Scientist: The target is bacterial ferrochelatase: MVPELARRRFMIVPALIDERLAGMLYYVLLLRNWRGEAKRDRQSPAADSHWGDATLDATLLALKSGIEQVCGCWLLPTYAYARLYFHGDDLARHRDRAACQVAATIHLGSSGGPAPPIWFEPDVAVIQRAGDAVVYLGDSIDHWREPFGGENFGQLFLNYVFADGERAELIHDGRRNAFPPSLSPRPAAATPGGVR

The starting nanobody, numbered sequentially, is: QVQLVESGGGVVQPGRSLRLSCAASGFTSSIVWMGWYRQAPGKQRELVASIIIRFRILNYADSVKGRFTISRDNSKNTMYLQMNSLKPEDTAVYYCATITRSRSGPSEYWGQGTQVTVSS

The two are predicted to dock like this:
Amino acid sequence: MVPELARRRFMIVPALIDERLAGMLYYVLLLRNWRGEAKRDRQSPAADSHWGDATLDATLLALKSGIEQVCGCWLLPTYAYARLYFHGDDLARHRDRAACQVAATIHLGSSGGPAPPIWFEPDVAVIQRAGDAVVYLGDSIDHWREPFGGENFGQLFLNYVFADGERAELIHDGRRNAFPPSLSPRPAAATPGGVR
Amino acid sequence: QVQLVESGGGVVQPGRSLRLSCAASGFTSSIVWMGWYRQAPGKQRELVASIIIRFRILNYADSVKGRFTISRDNSKNTMYLQMNSLKPEDTAVYYCATITRSRSGPSEYWGQGTQVTVSS
């Protein structure tokens, strides 16, 4: 693991994806909202939530190598998630679950103003432009967003576990048929924790 | 086979400059991170500067921000540390280190170190 990520538990990654890809994914969220295809979650209950579709899972696979280079570790994908926040929506202060050992939050775009910063404990604010990411140890650091004052903004969340770690069985977040073995093979056994 | 060789250390007066080099050779796995550490006598080793190669993400210790600059020659596996406005507090052994995406064997490699002494 890169020492800065190990110490701070987050790392700012400008332009992890280009603005055109970010913009296309932002439009996907806007169109799903218009078509009534979004879901809800308890964490931001008024926002649109998205998971489990081929577009999001494709980004999880396609961006894995870049996130591996940022953290200096081999990773297994767990799940991709996206959210479209609206006026007044926030993200309560929390830590992620075990499947989010290494996470990336990517800003996709906004309307009616810039997205609010993502906050990391103790008090670090990170402002993102479309395509910018923060890579962080999702279950190890508190993070949150304040209520949004504009019209809407979109975020993509990519989640991974260490390939040689104790959580390798969390691959694909338990979805046995979501990925063909040729695209995302399952490891034969968990790597024991210990000396390298 | 795998080697990290530091050079450019020496004795200089306060306020002067030095440029350290780290030449990497014999690597079969891609290097994804390169960094400079230093260790003063009786102190713990500290990370001074680093680069994530693919995204060119630079990081500096607060004590050297604005004075030190890390850079890399893309055509060679060579990293540099330009050290300006040197202070007696910068006196240490400086080590080059790398992280690779190795699937077998060590992912972390270290150089032997080069001495930097800042004194009148």

Colleague: All structures and binding outcomes here are computed predictions, not measurements.

Scientist: If the binder gets R54→L and R101→H, does binding suffer?

Colleague: Yes, predicted binding suffers badly. In the starting design, our baseline, R54 in CDR2 rests against target Q69. R101 in CDR3 touches target W74, hydrogen-bonds to S65 and forms a salt bridge with E68. No reliable pose emerges, and neither edit can be blamed alone.

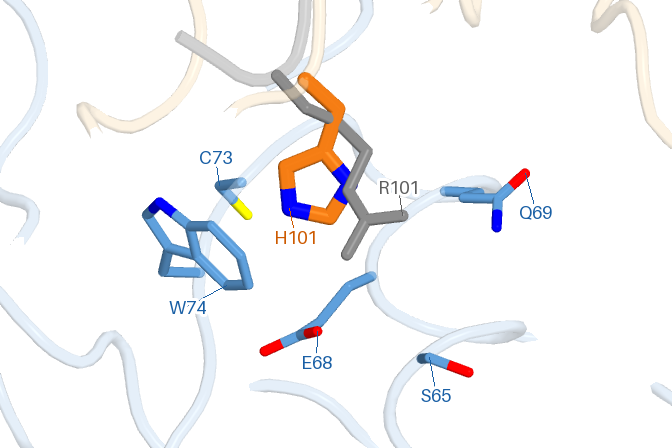
R101→H near target S65, E68 and W74, with the old side chain gray, the new one orange and target residues blue. Dashes in these pictures mark polar contacts in a single prediction; some don't hold up in repeat predictions, and the text doesn't count them.

Scientist: What is the expected effect of S102→T?

Colleague: It is expected to diminish binding sharply. S102 in CDR3 makes a backbone hydrogen bond to target W74. Threonine could do likewise, yet this design has no dependable placement, and the contacts don't explain why.

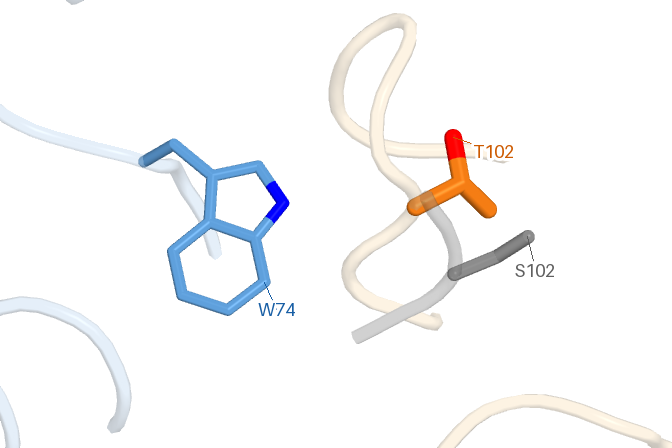
S102→T beside target W74.

Scientist: Tighter or looser binding after W33→N and I57→W?

Colleague: Much looser, as modelled, with no settled pose. W33 in CDR1 covers target V2 and P3 and hydrogen-bonds to E4, while I57 in CDR2 meets target V13. Shrinking one or enlarging the other could spoil the fit.

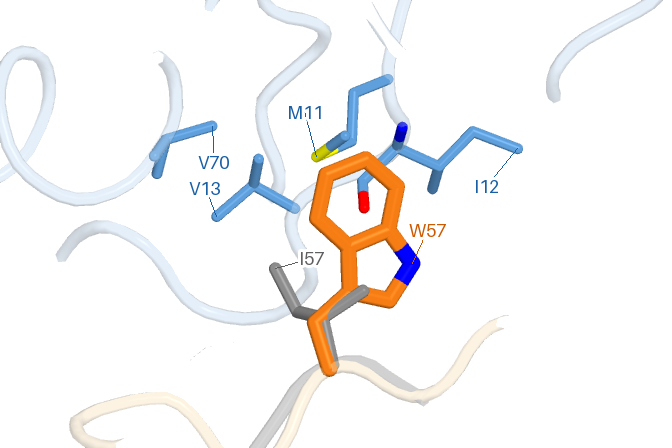
I57→W laid onto the baseline's pose, near target M11, I12 and V13.

Scientist: Does W33→M alone improve affinity?

Colleague: No, predicted affinity drops steeply, and the pose is uncertain. Methionine is hydrophobic but lacks tryptophan's flat ring and NH donor, which probably suit target V2, P3 and E4.

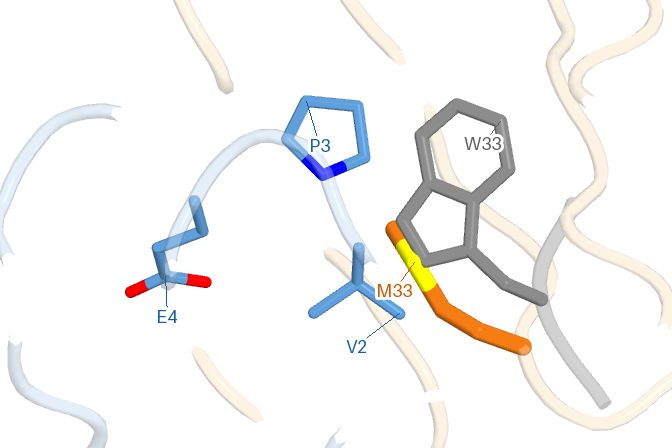
W33→M beside target V2, P3 and E4.

Scientist: Does I52→M bring stronger binding than the baseline's?

Colleague: No, computed binding weakens greatly. I52 in CDR2 sits against the hydrophobic target residues M11 and V70. Methionine gives no trustworthy pose, suggesting that isoleucine's compact, branched shape matters.

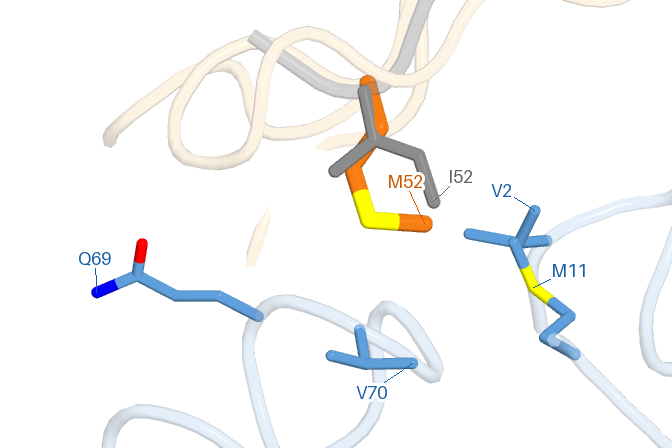
I52→M near target M11 and V70.

Scientist: Is the design with V32→I and I99→L worse than the baseline?

Colleague: Yes, it is predicted to be far worse. V32 in CDR1 contacts target Q69, while I99 in CDR3 only grazes target M1, V2, P3 and G72. Both edits are conservative, and without a clear pose the loss stays unexplained.

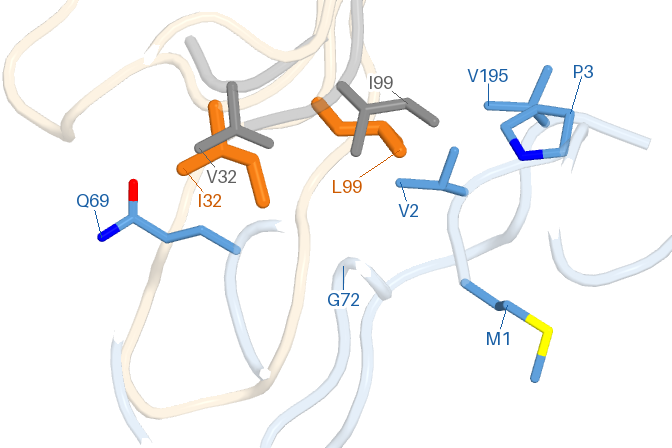
V32→I and I99→L near target M1, V2, P3, Q69 and G72.

Scientist: If R101→L is made, does binding suffer?

Colleague: No, predicted binding improves greatly, and this becomes the baseline. Leucine gives up the hydrogen bond to target S65 and the salt bridge with E68, but lies against E68, G72, C73 and W74. Binder R103 loses its contact with target W74. Snug nonpolar packing on this target loop apparently outweighs those losses.

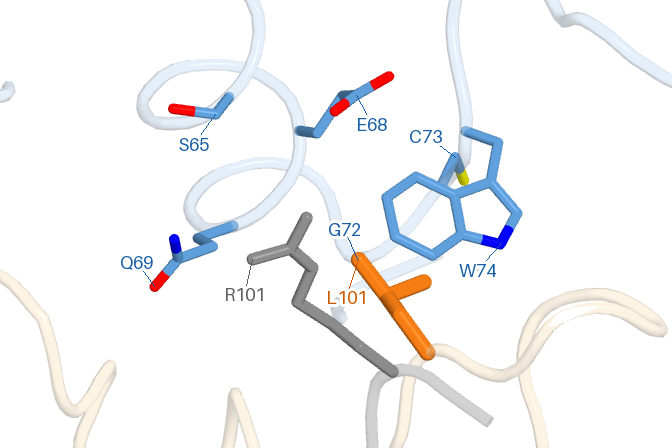
R101→L among target S65, E68, G72, C73 and W74.

Scientist: What effect should S50→N with L101→V have?

Colleague: They are expected to diminish binding severely, leaving no credible pose. S50 in CDR2 hydrogen-bonds to target E4, where asparagine may be too large. Valine may also reach less of the target loop than leucine, but the effects can't be separated.

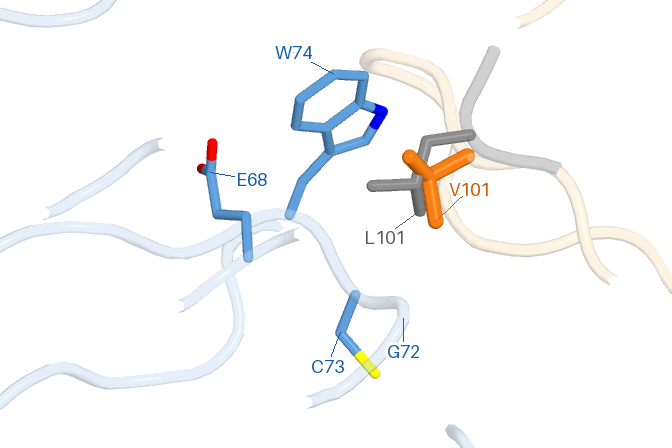
L101→V laid onto the baseline's pose, near target E68, G72, C73 and W74.

Scientist: Tighter or looser after S30→R and S102→T?

Colleague: Tighter in the prediction, so both edits join the baseline. S30 in CDR1 has no steady contact, whereas the longer arginine hydrogen-bonds to target Q69. Binder T102 keeps the backbone bond to target W74. The new bond may explain the gain, though neither edit is isolated here. S102→T fares badly in the starting design, so its effect seems to depend on the rest of the binder.

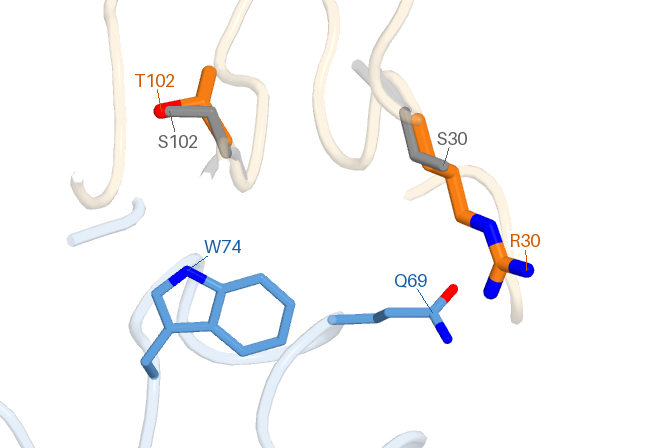
S30→R and S102→T with target Q69 and W74.

Scientist: Does I57→L improve affinity?

Colleague: No, modelled affinity is about steady, so I57 stays. Both side chains touch target V13, and their similar size and nonpolar character probably make them interchangeable.

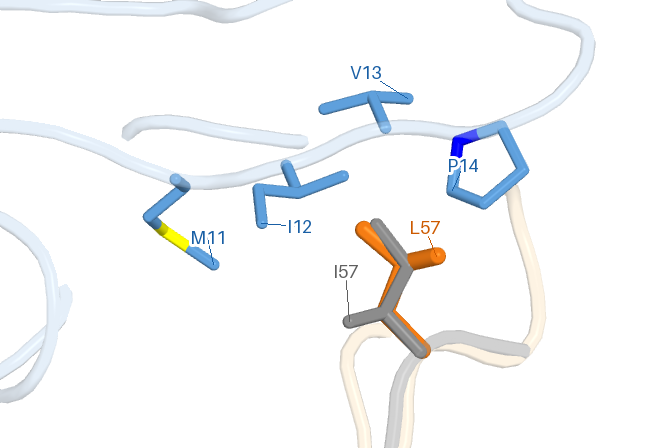
I57→L near target M11, I12, V13 and P14.

Scientist: Does R54→K give stronger binding than the baseline's?

Colleague: No, predicted binding roughly matches it, and R54 remains. Lysine, also long and positively charged, leans on target Q69 as arginine does.

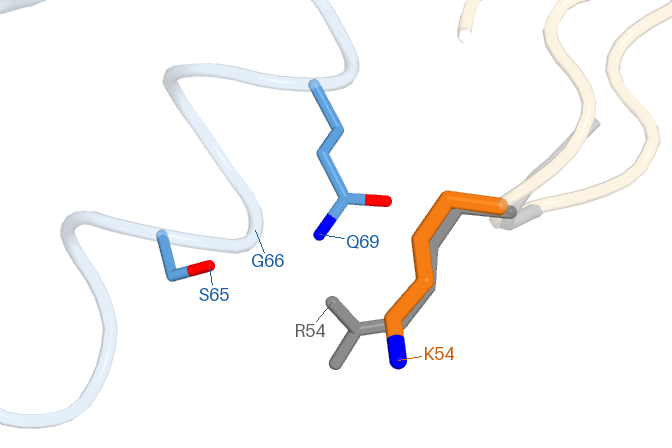
R54→K near target S65, G66 and Q69.

Scientist: Is the P106→S design worse at binding?

Colleague: No, it is predicted to be better, and it becomes the baseline. P106 in CDR3 only brushes target G72 and D164. Serine hydrogen-bonds to the backbone of G72, plausibly adding an anchor on the loop that binder L101 already contacts.

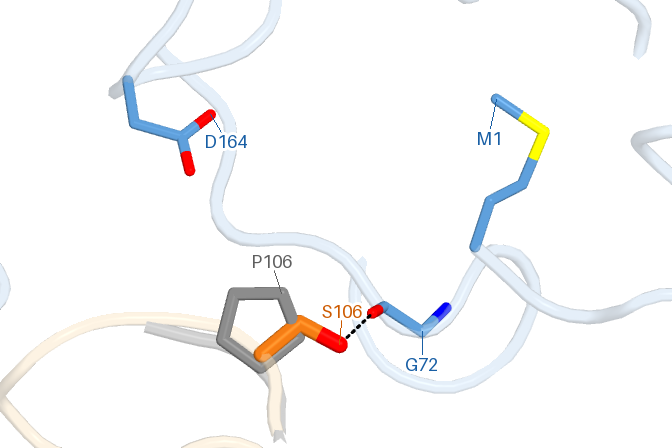
P106→S near target M1, G72 and D164.

Scientist: Would binding suffer with L101→T?

Colleague: Yes, computed binding suffers heavily. Of leucine's target partners E68, G72, C73 and W74, threonine keeps only G72. Binder T102 also loses its backbone bond to target W74, although binder R103 regains contact there. Threonine seems too short and polar for this patch.

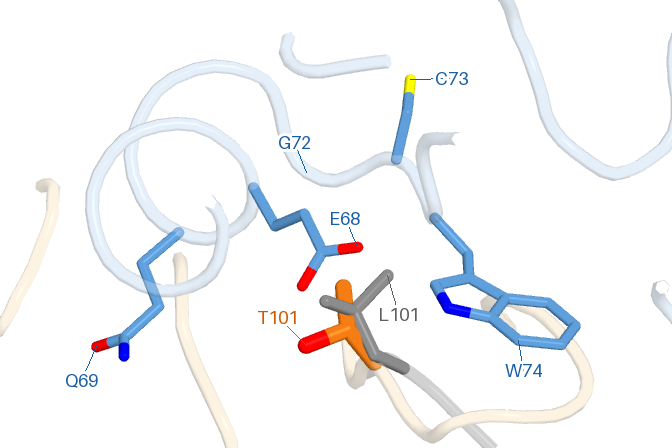
L101→T among target E68, G72, C73 and W74.

Scientist: In short, what is expected from R54→F?

Colleague: It is expected to diminish binding. Phenylalanine still meets target Q69, so the contacts don't account for the drop. A flexible, charged side chain may suit that polar helix surface better than a rigid ring.

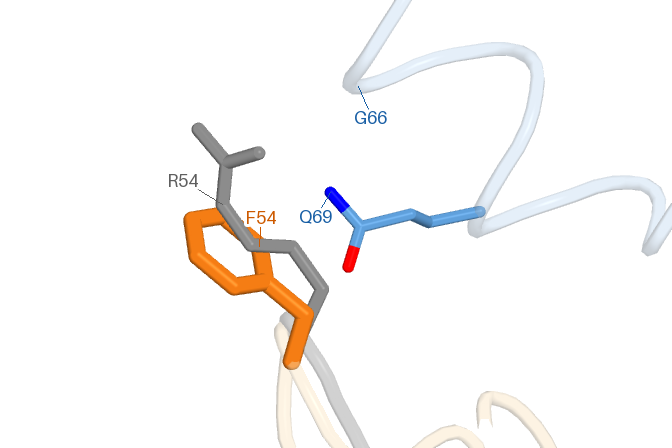
R54→F beside target G66 and Q69.

Scientist: Tighter or looser with S50→K and I57→W?

Colleague: Far looser, by prediction, with no convincing pose. Lysine could in principle pair with target E4, but may not fit where the small serine bonds. Tryptophan may crowd target V13. Either could be responsible.

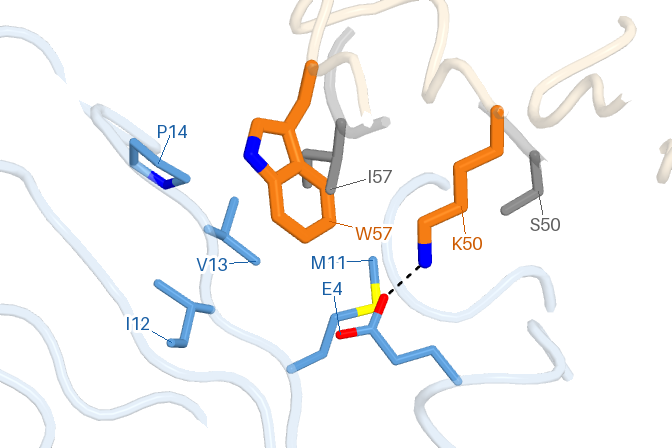
S50→K and I57→W near target E4, M11 and V13.

Scientist: Do L101→V and R103→W together improve affinity?

Colleague: No, predicted affinity drops. In CDR3, W103 reaches target W74 and R196, where R103 has no stable contact. However, binder V101 loses target E68, and binder T102 loses its backbone bond to target W74. That bond also goes with L101→T, which hints at the shorter side chain without clearing W103.

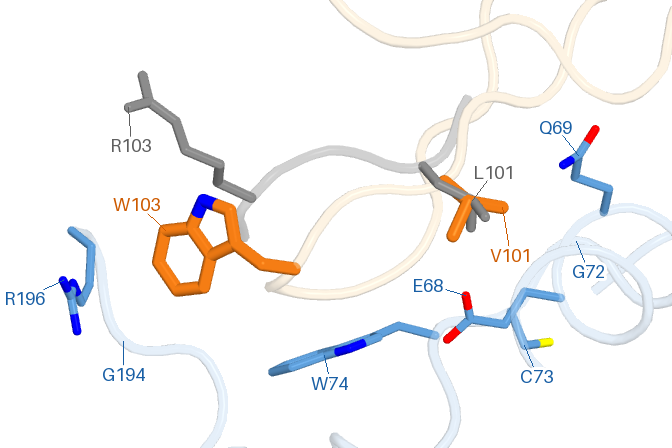
L101→V and R103→W near target E68, W74 and R196.

Scientist: With S106 now in the binder, does R54→K strengthen binding?

Colleague: No, modelled binding again about matches the baseline, which keeps R54. Lysine preserves the contact with target Q69 and adds nothing new.

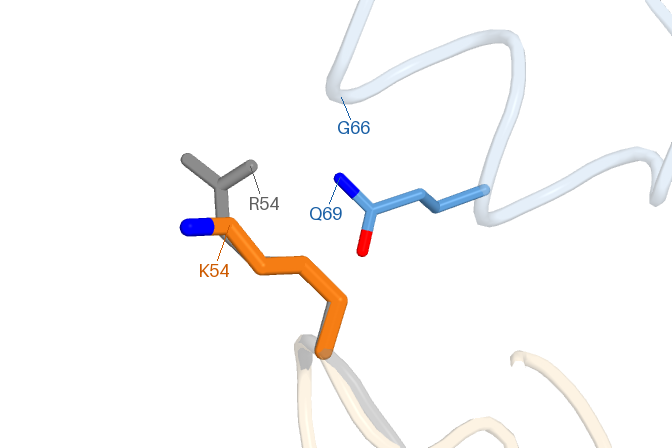
R54→K beside target G66 and Q69.

Scientist: Which design is best overall?

Colleague: The one carrying S30→R, R101→L, S102→T and P106→S. It is predicted to bind far better than the start, with a confidently modelled interface. Its sequence is: QVQLVESGGGVVQPGRSLRLSCAASGFTSRIVWMGWYRQAPGKQRELVASIIIRFRILNYADSVKGRFTISRDNSKNTMYLQMNSLKPEDTAVYYCATITLTRSGSSEYWGQGTQVTVSS

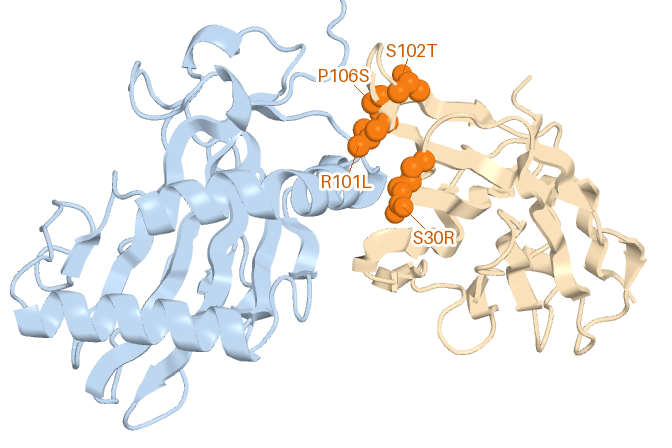
The final complex, with the target pale blue, the binder pale orange and side chains that differ from the start as orange spheres.

Scientist: What does this target want from a binder?

Colleague: The predictions favor leucine at binder position 101, spanning target E68 and the G72–W74 loop. Around it are hydrogen bonds involving the backbone, from binder T102 to target W74 and from binder S106 to target G72. Target Q69 meets binder R30, V32 and R54, with R30 packing rather than hydrogen-bonding in the final model. Position 54 does about equally well with arginine or lysine.

Near the target's N-terminus, the predictions favor tryptophan at binder position 33 and probably a small hydrogen-bonding residue at 50. The target's hydrophobic M11, V13 and V70 suit isoleucine at binder 52 and isoleucine or leucine at 57. Binder L47, F55 and N59 also line the interface, but their alternatives are untested.

The predictions argue against methionine at 33 or 52, phenylalanine at 54, and arginine or threonine at 101. Valine at 101, larger residues at 50 and tryptophan at 57 also look unfavorable, though only in paired edits.